# Mutating a minibinder against a Bacillales cupin

The target is a cupin from Bacillales.

Target sequence: MEIFKFNKNSGQKISKFNSDFIMSRIIQTTQAAHIGCMHLEKDGVVGYHRAVCPQLLLIVSGTGLVRGEQEEYVEVAAGDAVFWHKGEGHETRTENGLMAIVIESEELHPAIHII

Starting binder: GDKELTIYVYIYFFEKDGKDVMVLAVKTVVYDKKTKKKKVKFTVFVFLFDDDGNALDDPYVFEYEPDDDKDSYEFSFDAGDLSFTLNFFFDDNQ

A model of the two together, with the target as the first chain:
């Protein structure tokens, strides 16, 4: 399990046409990809299971606890990205709810810089 | 096969009319080696946030299928009470 940042501080600042914004490339793949929005309500759990393919979880809102093969939970919040390798056991929990983008593909290499 | 698939995912952050906005752009390119033609599709998710940094409801979703693959695209979005236009720039040296 690997954790990255994808918030404003980890992106490239673009100042063009009197516009200020931060852009982050998340992934590039040559394989089919599933991209969905996951909502976990208060006390929600995505129970421990093995990843069928590489998976990237982008926390958009809220907070949670994630784990990989190790039993220790890692705290995550909005702006954190969690990556699980193919076949890796993983779990996501939340006490107060979260919203996340899930990206799954057989070829998934995060382009997000680790800070 | 004679077709090549490439998927790019980008996130954009900005403020519009005092509201924080996050845009997740999915660019899908299918290149046909026989015809040397590309098909391009965009699926764009627009997330709005409140003053406490919580996402409001489900994201707004937009789909675009431009005629040609370009180095840049201009798309307009109507997300609830917000309207804005974004220029997407794509560099081959990403």
């Amino acid at each position: 399990m690997e954790i990255f940042k994808f918030n404003k501080n980890s992106g490239q600042k673009i100042s063009k046409f009197n516009s200020d914004f931060i852009m982050s490339r998340i992934i590039q793949t040559t394989q089919a990809a599933h991209i969905g929005c996951m909502h976990l309500e208060k006390d929600g759990v995505v129970g421990y299971h093995r990843a069928v393919c590489p998976q990237l979880l982008l926390i958009v809102s809220g907070t949670g606890l994630v784990r990989g093969e190790q039993e220790e939970y890692v705290e995550v919040a909005a702006g954190d990205a969690v990556f699980w390798h193919k076949g890796e056991g993983h779990e996501t929990r939340t006490e107060n709810g979260l919203m996340a983008i899930v990206i799954e593909s057989e070829e998934l290499h995060p382009a997000i810089h680790i800070i | 096969g004679d077709k090549e698939l490439t998927i790019y995912v980008y996130i954009y952050f900005f403020e519009k009319d005092g509201k924080d906005v996050m845009v997740l752009a999915v660019k899908t390119v299918v290149y046909d080696k026989k015809t040397k033609k590309k098909k391009v599709k965009f699926t764009v998710f627009v997330f709005l946030f409140d003053d406490d940094g919580n996402a409001l409801d489900d994201p707004y979703v937009f789909e675009y299928e431009p005629d040609d693959d370009k180095d840049s695209y201009e798309f307009s979005f109507d997300a609830g009470d917000l309207s804005f236009t974004l220029n997407f720039f794509f560099d081959d040296n990403q």

All structures and binding effects here come from computation, and none has been measured.

## Leu5 to Glu, Phe89 to Tyr

The binder's Leu5 grazes target residues Thr29 to Ala32, and its Phe89 rests on the target's Lys16 and Phe17. Do glutamate in place of Leu5 and tyrosine in place of Phe89 strengthen predicted binding?

No, it stays about the same. Both new residues keep the old contacts, suggesting that these spots tolerate added polarity. The starting binder remains the current lead.

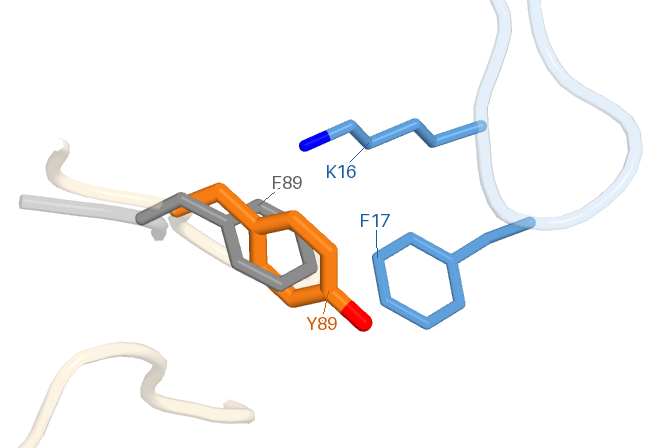
Tyrosine in place of Phe89 beside the target's Lys16 and Phe17, with the old side chain gray, the new one orange and target residues blue. Each close-up shows one of several predicted models, with close polar atoms joined by dashes; the description keeps to bonds found in a majority of the models.

## Leu86 to Glu

The binder's Leu86 has no lasting contact with the target. Is predicted binding diminished with glutamate in its place?

No, it is enhanced, and this design becomes the current lead. Glu86 only brushes the target's Ser19, Asp20 and Phe21, while the binder's Ser72 now meets target Phe17. A charged group may suit this fringe better than leucine, though the contacts offer no clear explanation.

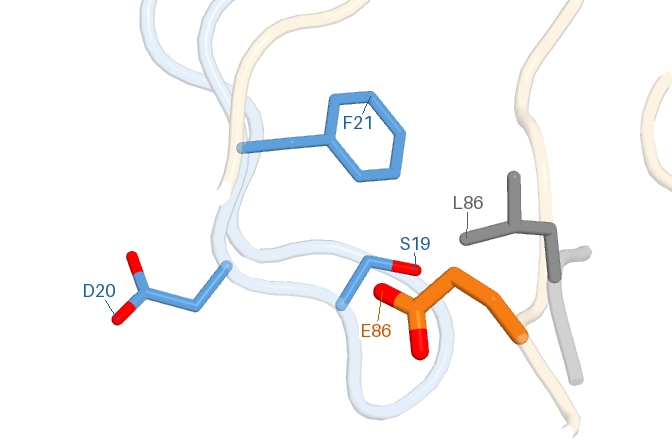
Glutamate in place of Leu86, near the target's Ser19, Asp20 and Phe21.

## Leu24 to Ile, Asp92 to Glu

The binder's Leu24 sits against target Ile101, and its Asp92 skims target Arg25. With isoleucine in place of Leu24 and glutamate in place of Asp92, is predicted affinity lost or gained?

It is lost. Ile24 still touches Ile101, and Glu92 adds a backbone hydrogen bond to Arg25, so the contacts leave the decline unexplained. Neither mutation is kept.

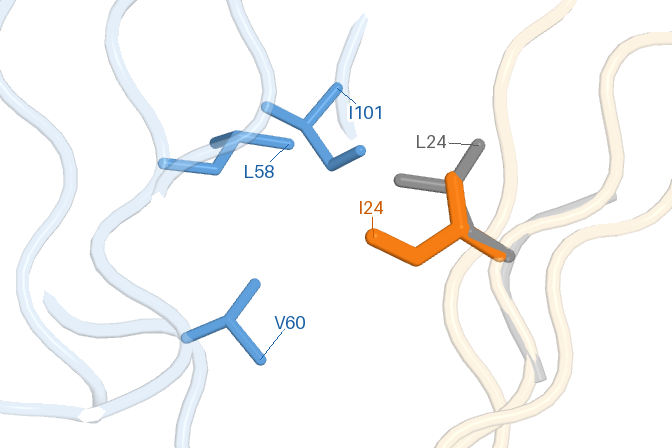
Isoleucine in place of Leu24, with the target's Leu58, Val60 and Ile101.

## Ile7 to Thr, Tyr12 to Phe

In the binder's first strand, Ile7 pairs its backbone with target Thr29 and touches Ala32, while Tyr12 lies on target Phe21 and Met23. Do threonine in place of Ile7 and phenylalanine in place of Tyr12 tighten modelled binding?

No, it hardly changes, and the current lead stands. Thr7 gives up Ala32 but preserves the backbone pairing, and Phe12 keeps both neighbors. The tyrosine hydroxyl looks dispensable.

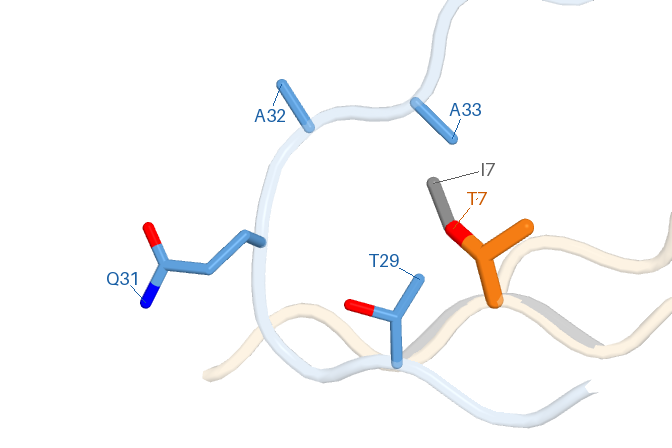
Threonine in place of Ile7, with the target's Thr29, Gln31, Ala32 and Ala33.

## Phe13 to Gln

The binder's Phe13 leans on the target's Phe6, Asn7 and Lys8 and pairs its backbone with Ile22. Does expected binding suffer with glutamine in its place?

No, it improves, and Gln13 joins Glu86 in the current lead. Glutamine retains the Lys8 contact and the backbone pairing, and adds a hydrogen bond to the backbone of target Phe6. That bond, which a phenylalanine side chain cannot make, is the likely benefit.

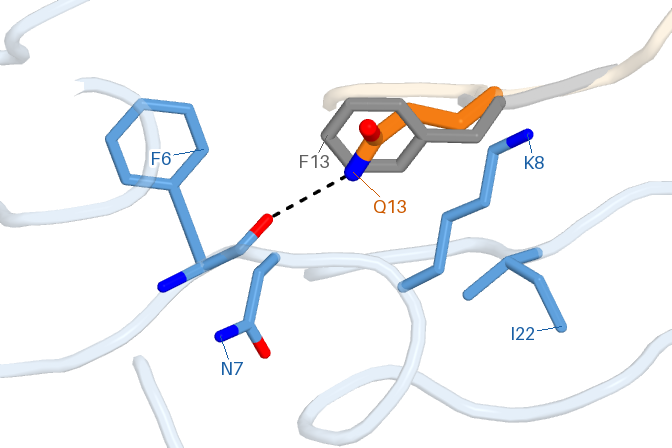
Glutamine in place of Phe13, with the target's Phe6, Asn7, Lys8 and Ile22.

## Leu5 to Phe, Asn54 to Phe

The binder's Leu5 lies loosely along target Thr29 to Ala32, and its loop residue Asn54 just reaches target Ser61. Does phenylalanine in place of each lose or gain predicted affinity?

It loses affinity, so both mutations are dropped. Phe5 settles onto the target's Thr30, Gln31 and Ala32, but the binder's Ile7 lets go of Ala32 and Ala33. Phe54 only grazes target Ser61 and Gly62. One ring may displace a neighbor, while the other may find too little surface to cover.

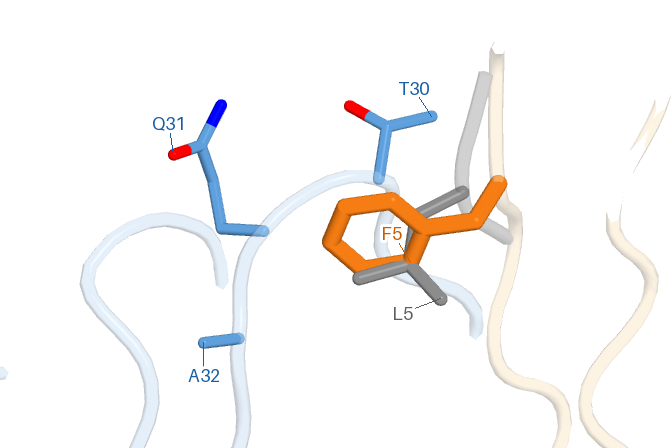
Phenylalanine in place of Leu5, with the target's Thr30, Gln31 and Ala32.

## Val9 to Glu, Phe14 to Trp

The binder's Val9 bonds to the backbone of target Ile26 and Ile27 and nestles against both and Ile103. Its Phe14 touches target Phe21. Do glutamate in place of Val9 and tryptophan in place of Phe14 strengthen computed binding?

No, it weakens, and the current lead holds. Trp14 still meets Phe21, and Glu9 keeps the backbone bonds, but its charge now lies among the target's Ile27, Ile35 and Ile103. Burying a carboxylate there is the likelier cost, although neither mutation is tested alone.

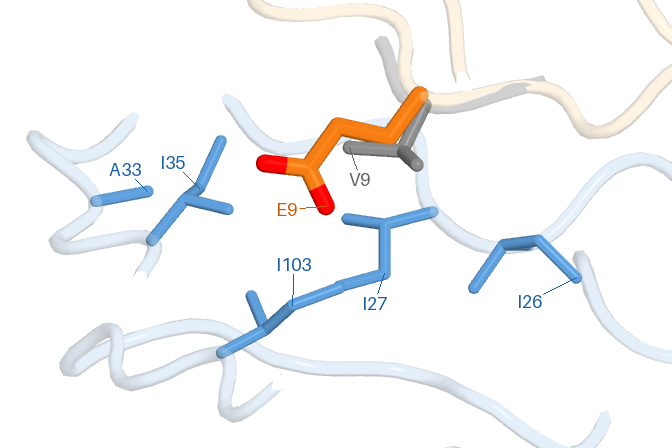
Glutamate in place of Val9, with the target's Ile26, Ile27, Ala33, Ile35 and Ile103.

## Val9 to Ile, Tyr10 to Val

Next to Val9 and its cluster of target isoleucines, the binder's Tyr10 covers target Met23 and Arg25. Is predicted binding diminished with isoleucine in place of Val9 and valine in place of Tyr10?

No, it is about level, and the current lead is unchanged. Ile9 extends to target Ile35, which suits its hydrophobic character. Val10 keeps only Met23, and the salt bridge from binder Asp91 to Arg25 disappears. Gains and losses may cancel.

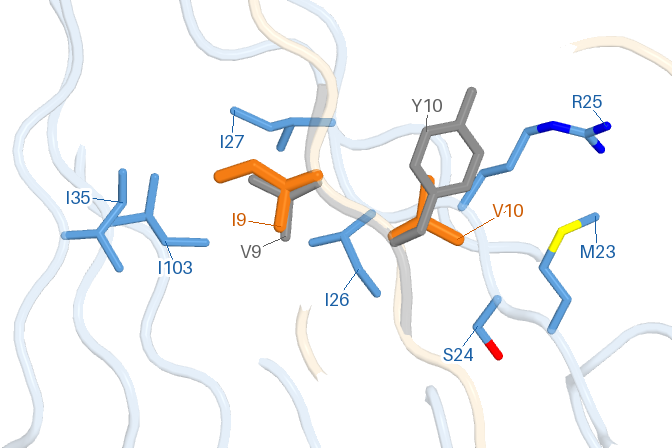
Isoleucine in place of Val9 and valine in place of Tyr10, with the target's Met23 to Ile27, Ile35 and Ile103.

## Ile11 to Val, Gln13 to Trp

The binder's Ile11 touches target Phe6 and Ile26 and pairs with the Ser24 backbone, while Gln13 bonds to the Phe6 backbone. With valine in place of Ile11 and tryptophan in place of Gln13, does modelled affinity fall or rise?

Neither, so the current lead stays. Val11 preserves the isoleucine's contacts. Trp13 spreads over target Phe6, Asn7 and Lys8 and also bonds to the Phe6 backbone, presumably through its ring NH. A hydrogen bond donor may matter more here than size.

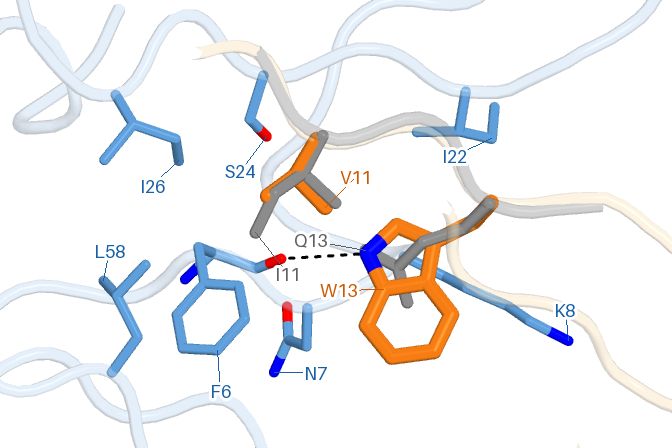
Tryptophan in place of Gln13 and valine in place of Ile11, with target residues including Phe6, Lys8 and Ile26.

## Leu24 to Phe, Ala55 to Tyr

The binder's Leu24 meets target Ile101, and its Ala55 touches target Met99 and bonds through its backbone to Ser61. Do phenylalanine in place of Leu24 and tyrosine in place of Ala55 improve predicted binding?

No, it gets weaker, and both are discarded. Phe24 adds target Ile35, Leu58 and Ile103, but the binder's Phe45 loses Ile35 and Ile101. Tyr55 lies on Ser61 and Met99 without the hydrogen bond. Either ring could be crowding a site that already fits.

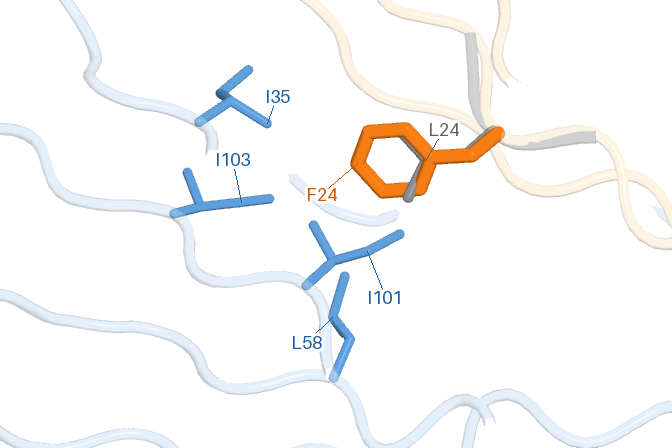
Phenylalanine in place of Leu24, with the target's Ile35, Leu58, Ile101 and Ile103.

## Gly53 to Ser, Asp92 to His

The binder's Gly53 and Asp92 sit in loops, scarcely reaching target Ser61 and Gln28, respectively. Is expected binding reduced with serine in place of Gly53 and histidine in place of Asp92?

No, it is essentially unchanged, as is the current lead. Both replacements remain on the margins, probably too far out to matter.

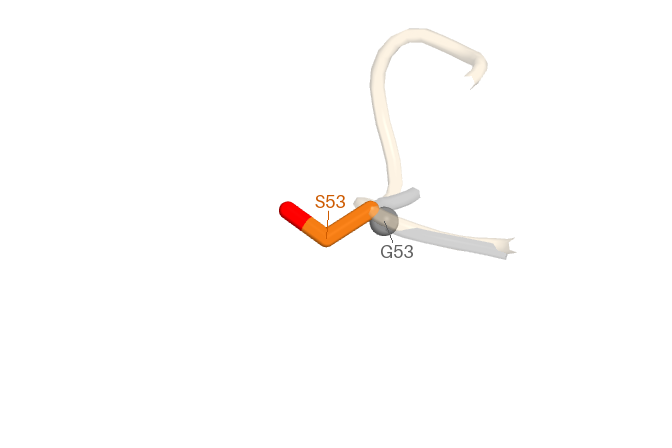
Serine in place of Gly53, with no target residue near enough to show.

## Tyr12 to Arg

The binder's Tyr12 lies across target Phe21 and Met23. Does arginine in its place lose or gain predicted affinity?

It loses affinity and is not adopted. Arg12 reaches the same neighbors, but the salt bridge between binder Asp91 and target Arg25 is gone. Since phenylalanine is tolerated here, this nonpolar patch seems to prefer a ring to a charged chain.

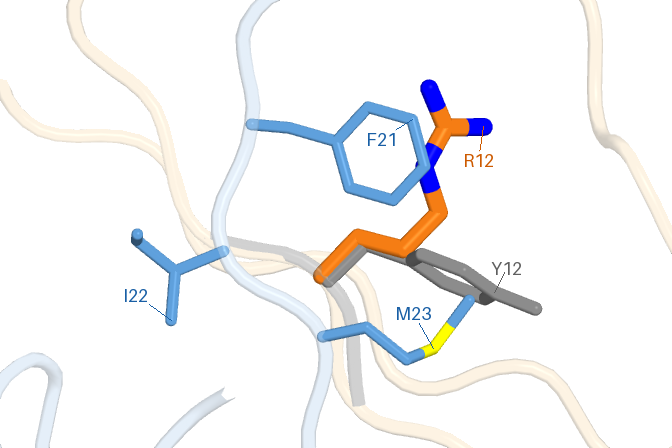
Arginine in place of Tyr12, with the target's Phe21, Ile22 and Met23.

## Val9 to Asn, Gln13 to Leu

The binder's Val9 sits among target Ile26, Ile27 and Ile103, and its Gln13 bonds to the target's Phe6 backbone. Do asparagine in place of Val9 and leucine in place of Gln13 strengthen modelled binding?

No, it becomes far weaker, and the design is dropped. The binder cannot be placed reliably, so there are no contacts to read. Asparagine would bring a polar group into a greasy site, and leucine lacks a side-chain donor. Either or both could be responsible.

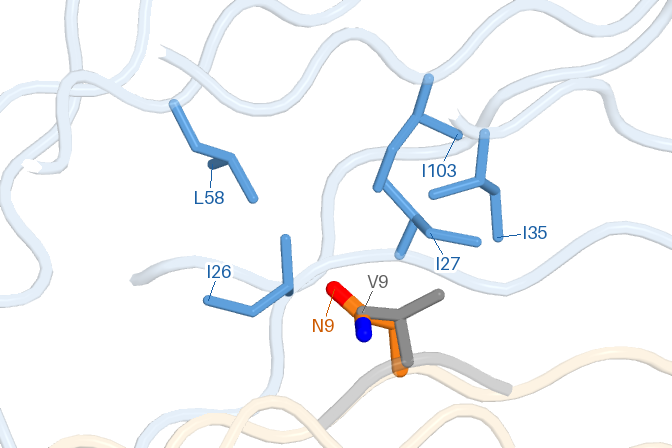
Asparagine in place of Val9, with the target's Ile26, Ile27, Ile35, Leu58 and Ile103.

## Tyr12 to Phe, Phe47 to Met

The binder's Tyr12 covers target Phe21 and Met23, and its third-strand Phe47 presses on target Val60, Met99 and Ile101. Is predicted binding diminished with phenylalanine in place of Tyr12 and methionine in place of Phe47?

No, it is enhanced, and both mutations enter the current lead. Each keeps its neighbors, while target Ser61 gains a contact with binder Phe49 and a hydrogen bond from the backbone of binder Gly53. Flexible methionine may let that loop settle closer, but its effect is not isolated.

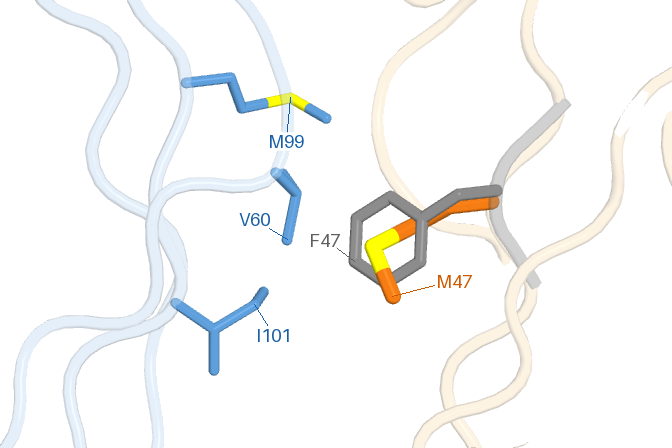
Methionine in place of Phe47, with the target's Val60, Met99 and Ile101.

## Val26 to Ala, Val44 to Tyr

The binder's Val26 rests on target Ile35, while its Val44 makes no regular contact with the target. With alanine in place of Val26 and tyrosine in place of Val44, is computed affinity lost or gained?

It is gained, making this design the current lead. Ala26 now only skims Ile35, and Tyr44 remains off the interface. The contacts do not account for the gain, which might arise within the binder's own fold.

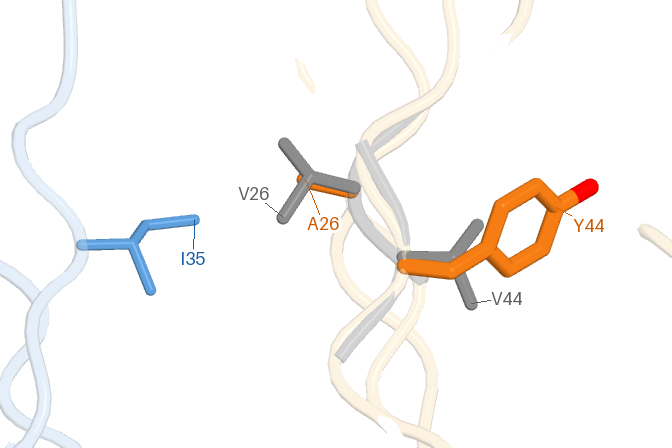
Alanine in place of Val26 and tyrosine in place of Val44, with the target's Ile35.

## Ile11 to Arg

The binder's Ile11 tucks against target Phe6 and Ile26, with its backbone paired to Ser24. Does arginine in its place strengthen predicted binding?

No, it weakens sharply, and the current lead stands. The strand slips by two residues: Arg11 takes Gln13's station by target Phe6, Lys8 and Ile22, and binder Leu5 replaces Ile7 opposite target Thr29. The slip probably spares the charge a hydrophobic site, where valine is accepted.

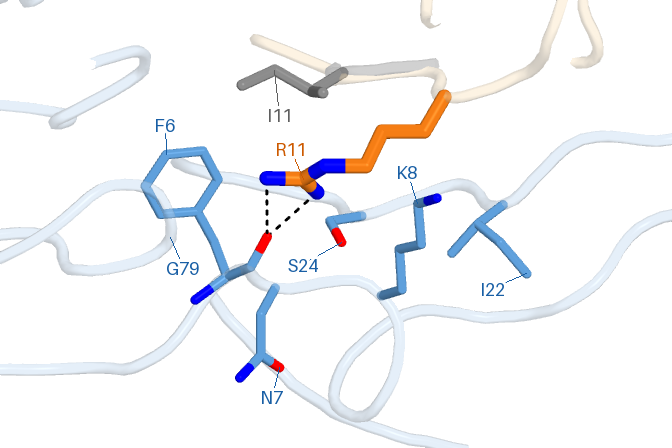
Arginine in place of Ile11, with the earlier binder overlaid, near target residues including Phe6, Lys8, Ile22 and Ser24.

## Ala55 to Ser

The binder's Ala55 touches target Met99 and bonds through its backbone to Ser61. Does modelled binding decline with serine in its place?

No, it is about the same, and the current lead keeps alanine. Ser55 holds on to Met99 but loses the Ser61 bond, so that bond alone appears to count for little.

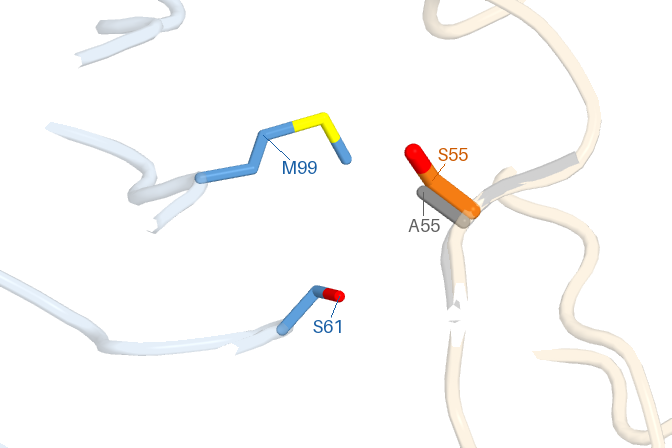
Serine in place of Ala55, with the target's Ser61 and Met99.

## Phe49 to Ile

The binder's Phe49 lies on target Val60 and Ser61. Does isoleucine in its place lose or gain predicted affinity?

It loses affinity, so phenylalanine stays. Ile49 no longer holds contact with the target. The binder's Met22 also releases target Val60, and its Met47 releases Met99. The ring's reach apparently helps hold this patch together.

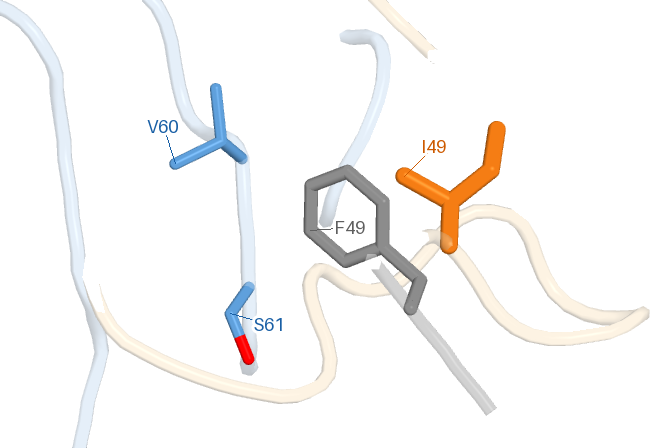
Isoleucine in place of Phe49, with the target's Val60 and Ser61.

## Ile7 to Met, Ile11 to Lys

The binder's Ile7 pairs with target Thr29 and touches Ala32 and Ala33, while its Ile11 meets target Phe6, Ser24 and Ile26. Do methionine in place of Ile7 and lysine in place of Ile11 strengthen predicted binding?

No, it is much weaker, and neither is kept. The strand slips again, putting Met7 in Val9's spot by target Ile26 and Ile27 and Lys11 in Gln13's spot by target Ile22. The parallel with arginine points to the charge at position 11, though methionine may contribute.

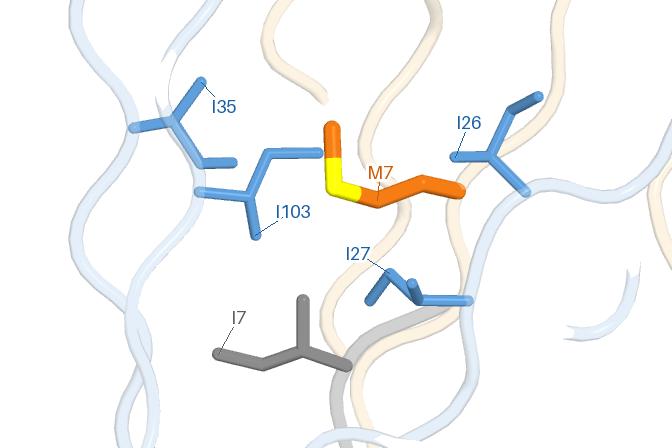
Methionine in place of Ile7, with the earlier binder overlaid, near the target's Ile26, Ile27, Ile35 and Ile103.

## What this cupin wants from a binder

The best design carries Phe12, Gln13, Ala26, Tyr44, Met47 and Glu86. It is predicted to bind far better than the starting binder, with a confidently modelled interface.

Final binder: GDKELTIYVYIFQFEKDGKDVMVLAAKTVVYDKKTKKKKVKFTYFVMLFDDDGNALDDPYVFEYEPDDDKDSYEFSFDAGDLSFTENFFFDDNQ

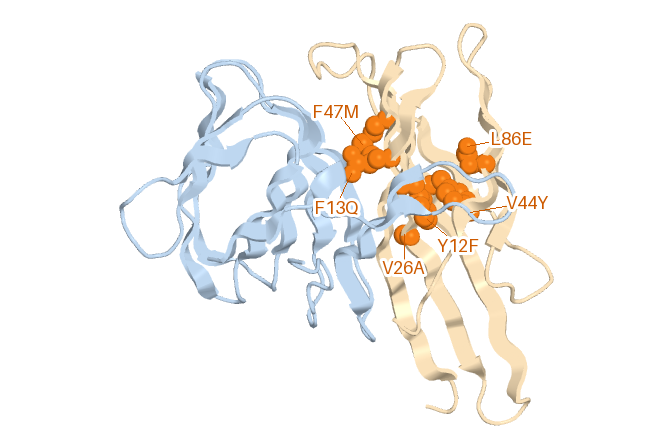
The final complex, with the target pale blue, the binder pale orange and side chains that differ from the start as orange spheres.

The predictions favor a binder strand that pairs with the target's backbone between Ile22 and Thr29, through binder positions 7, 9, 11 and 13. Positions 9 and 11 face target isoleucines and Phe6, and suit valine or isoleucine. Position 13 does best with a donor for the target's Phe6 backbone, such as glutamine or tryptophan. Position 12 prefers an aromatic ring over target Phe21 and Met23.

Beside that strand, the predictions favor hydrophobic cover for target Val60, Met99 and Ile101, supplied by the binder's Met22, Leu24, Met47 and Phe49. Charge fits at the rim, where binder Asp20 and Asp91 form salt bridges with target Lys8 and Arg25, and where the binder's Glu86 helps.

The computed results argue against charge at binder positions 11 and 12, against trading Phe49 for isoleucine and, less directly, against polar groups at position 9. They also give no support to adding rings just to touch more of the target: designs that do so at binder positions 5, 24, 54 and 55 are predicted to bind more weakly.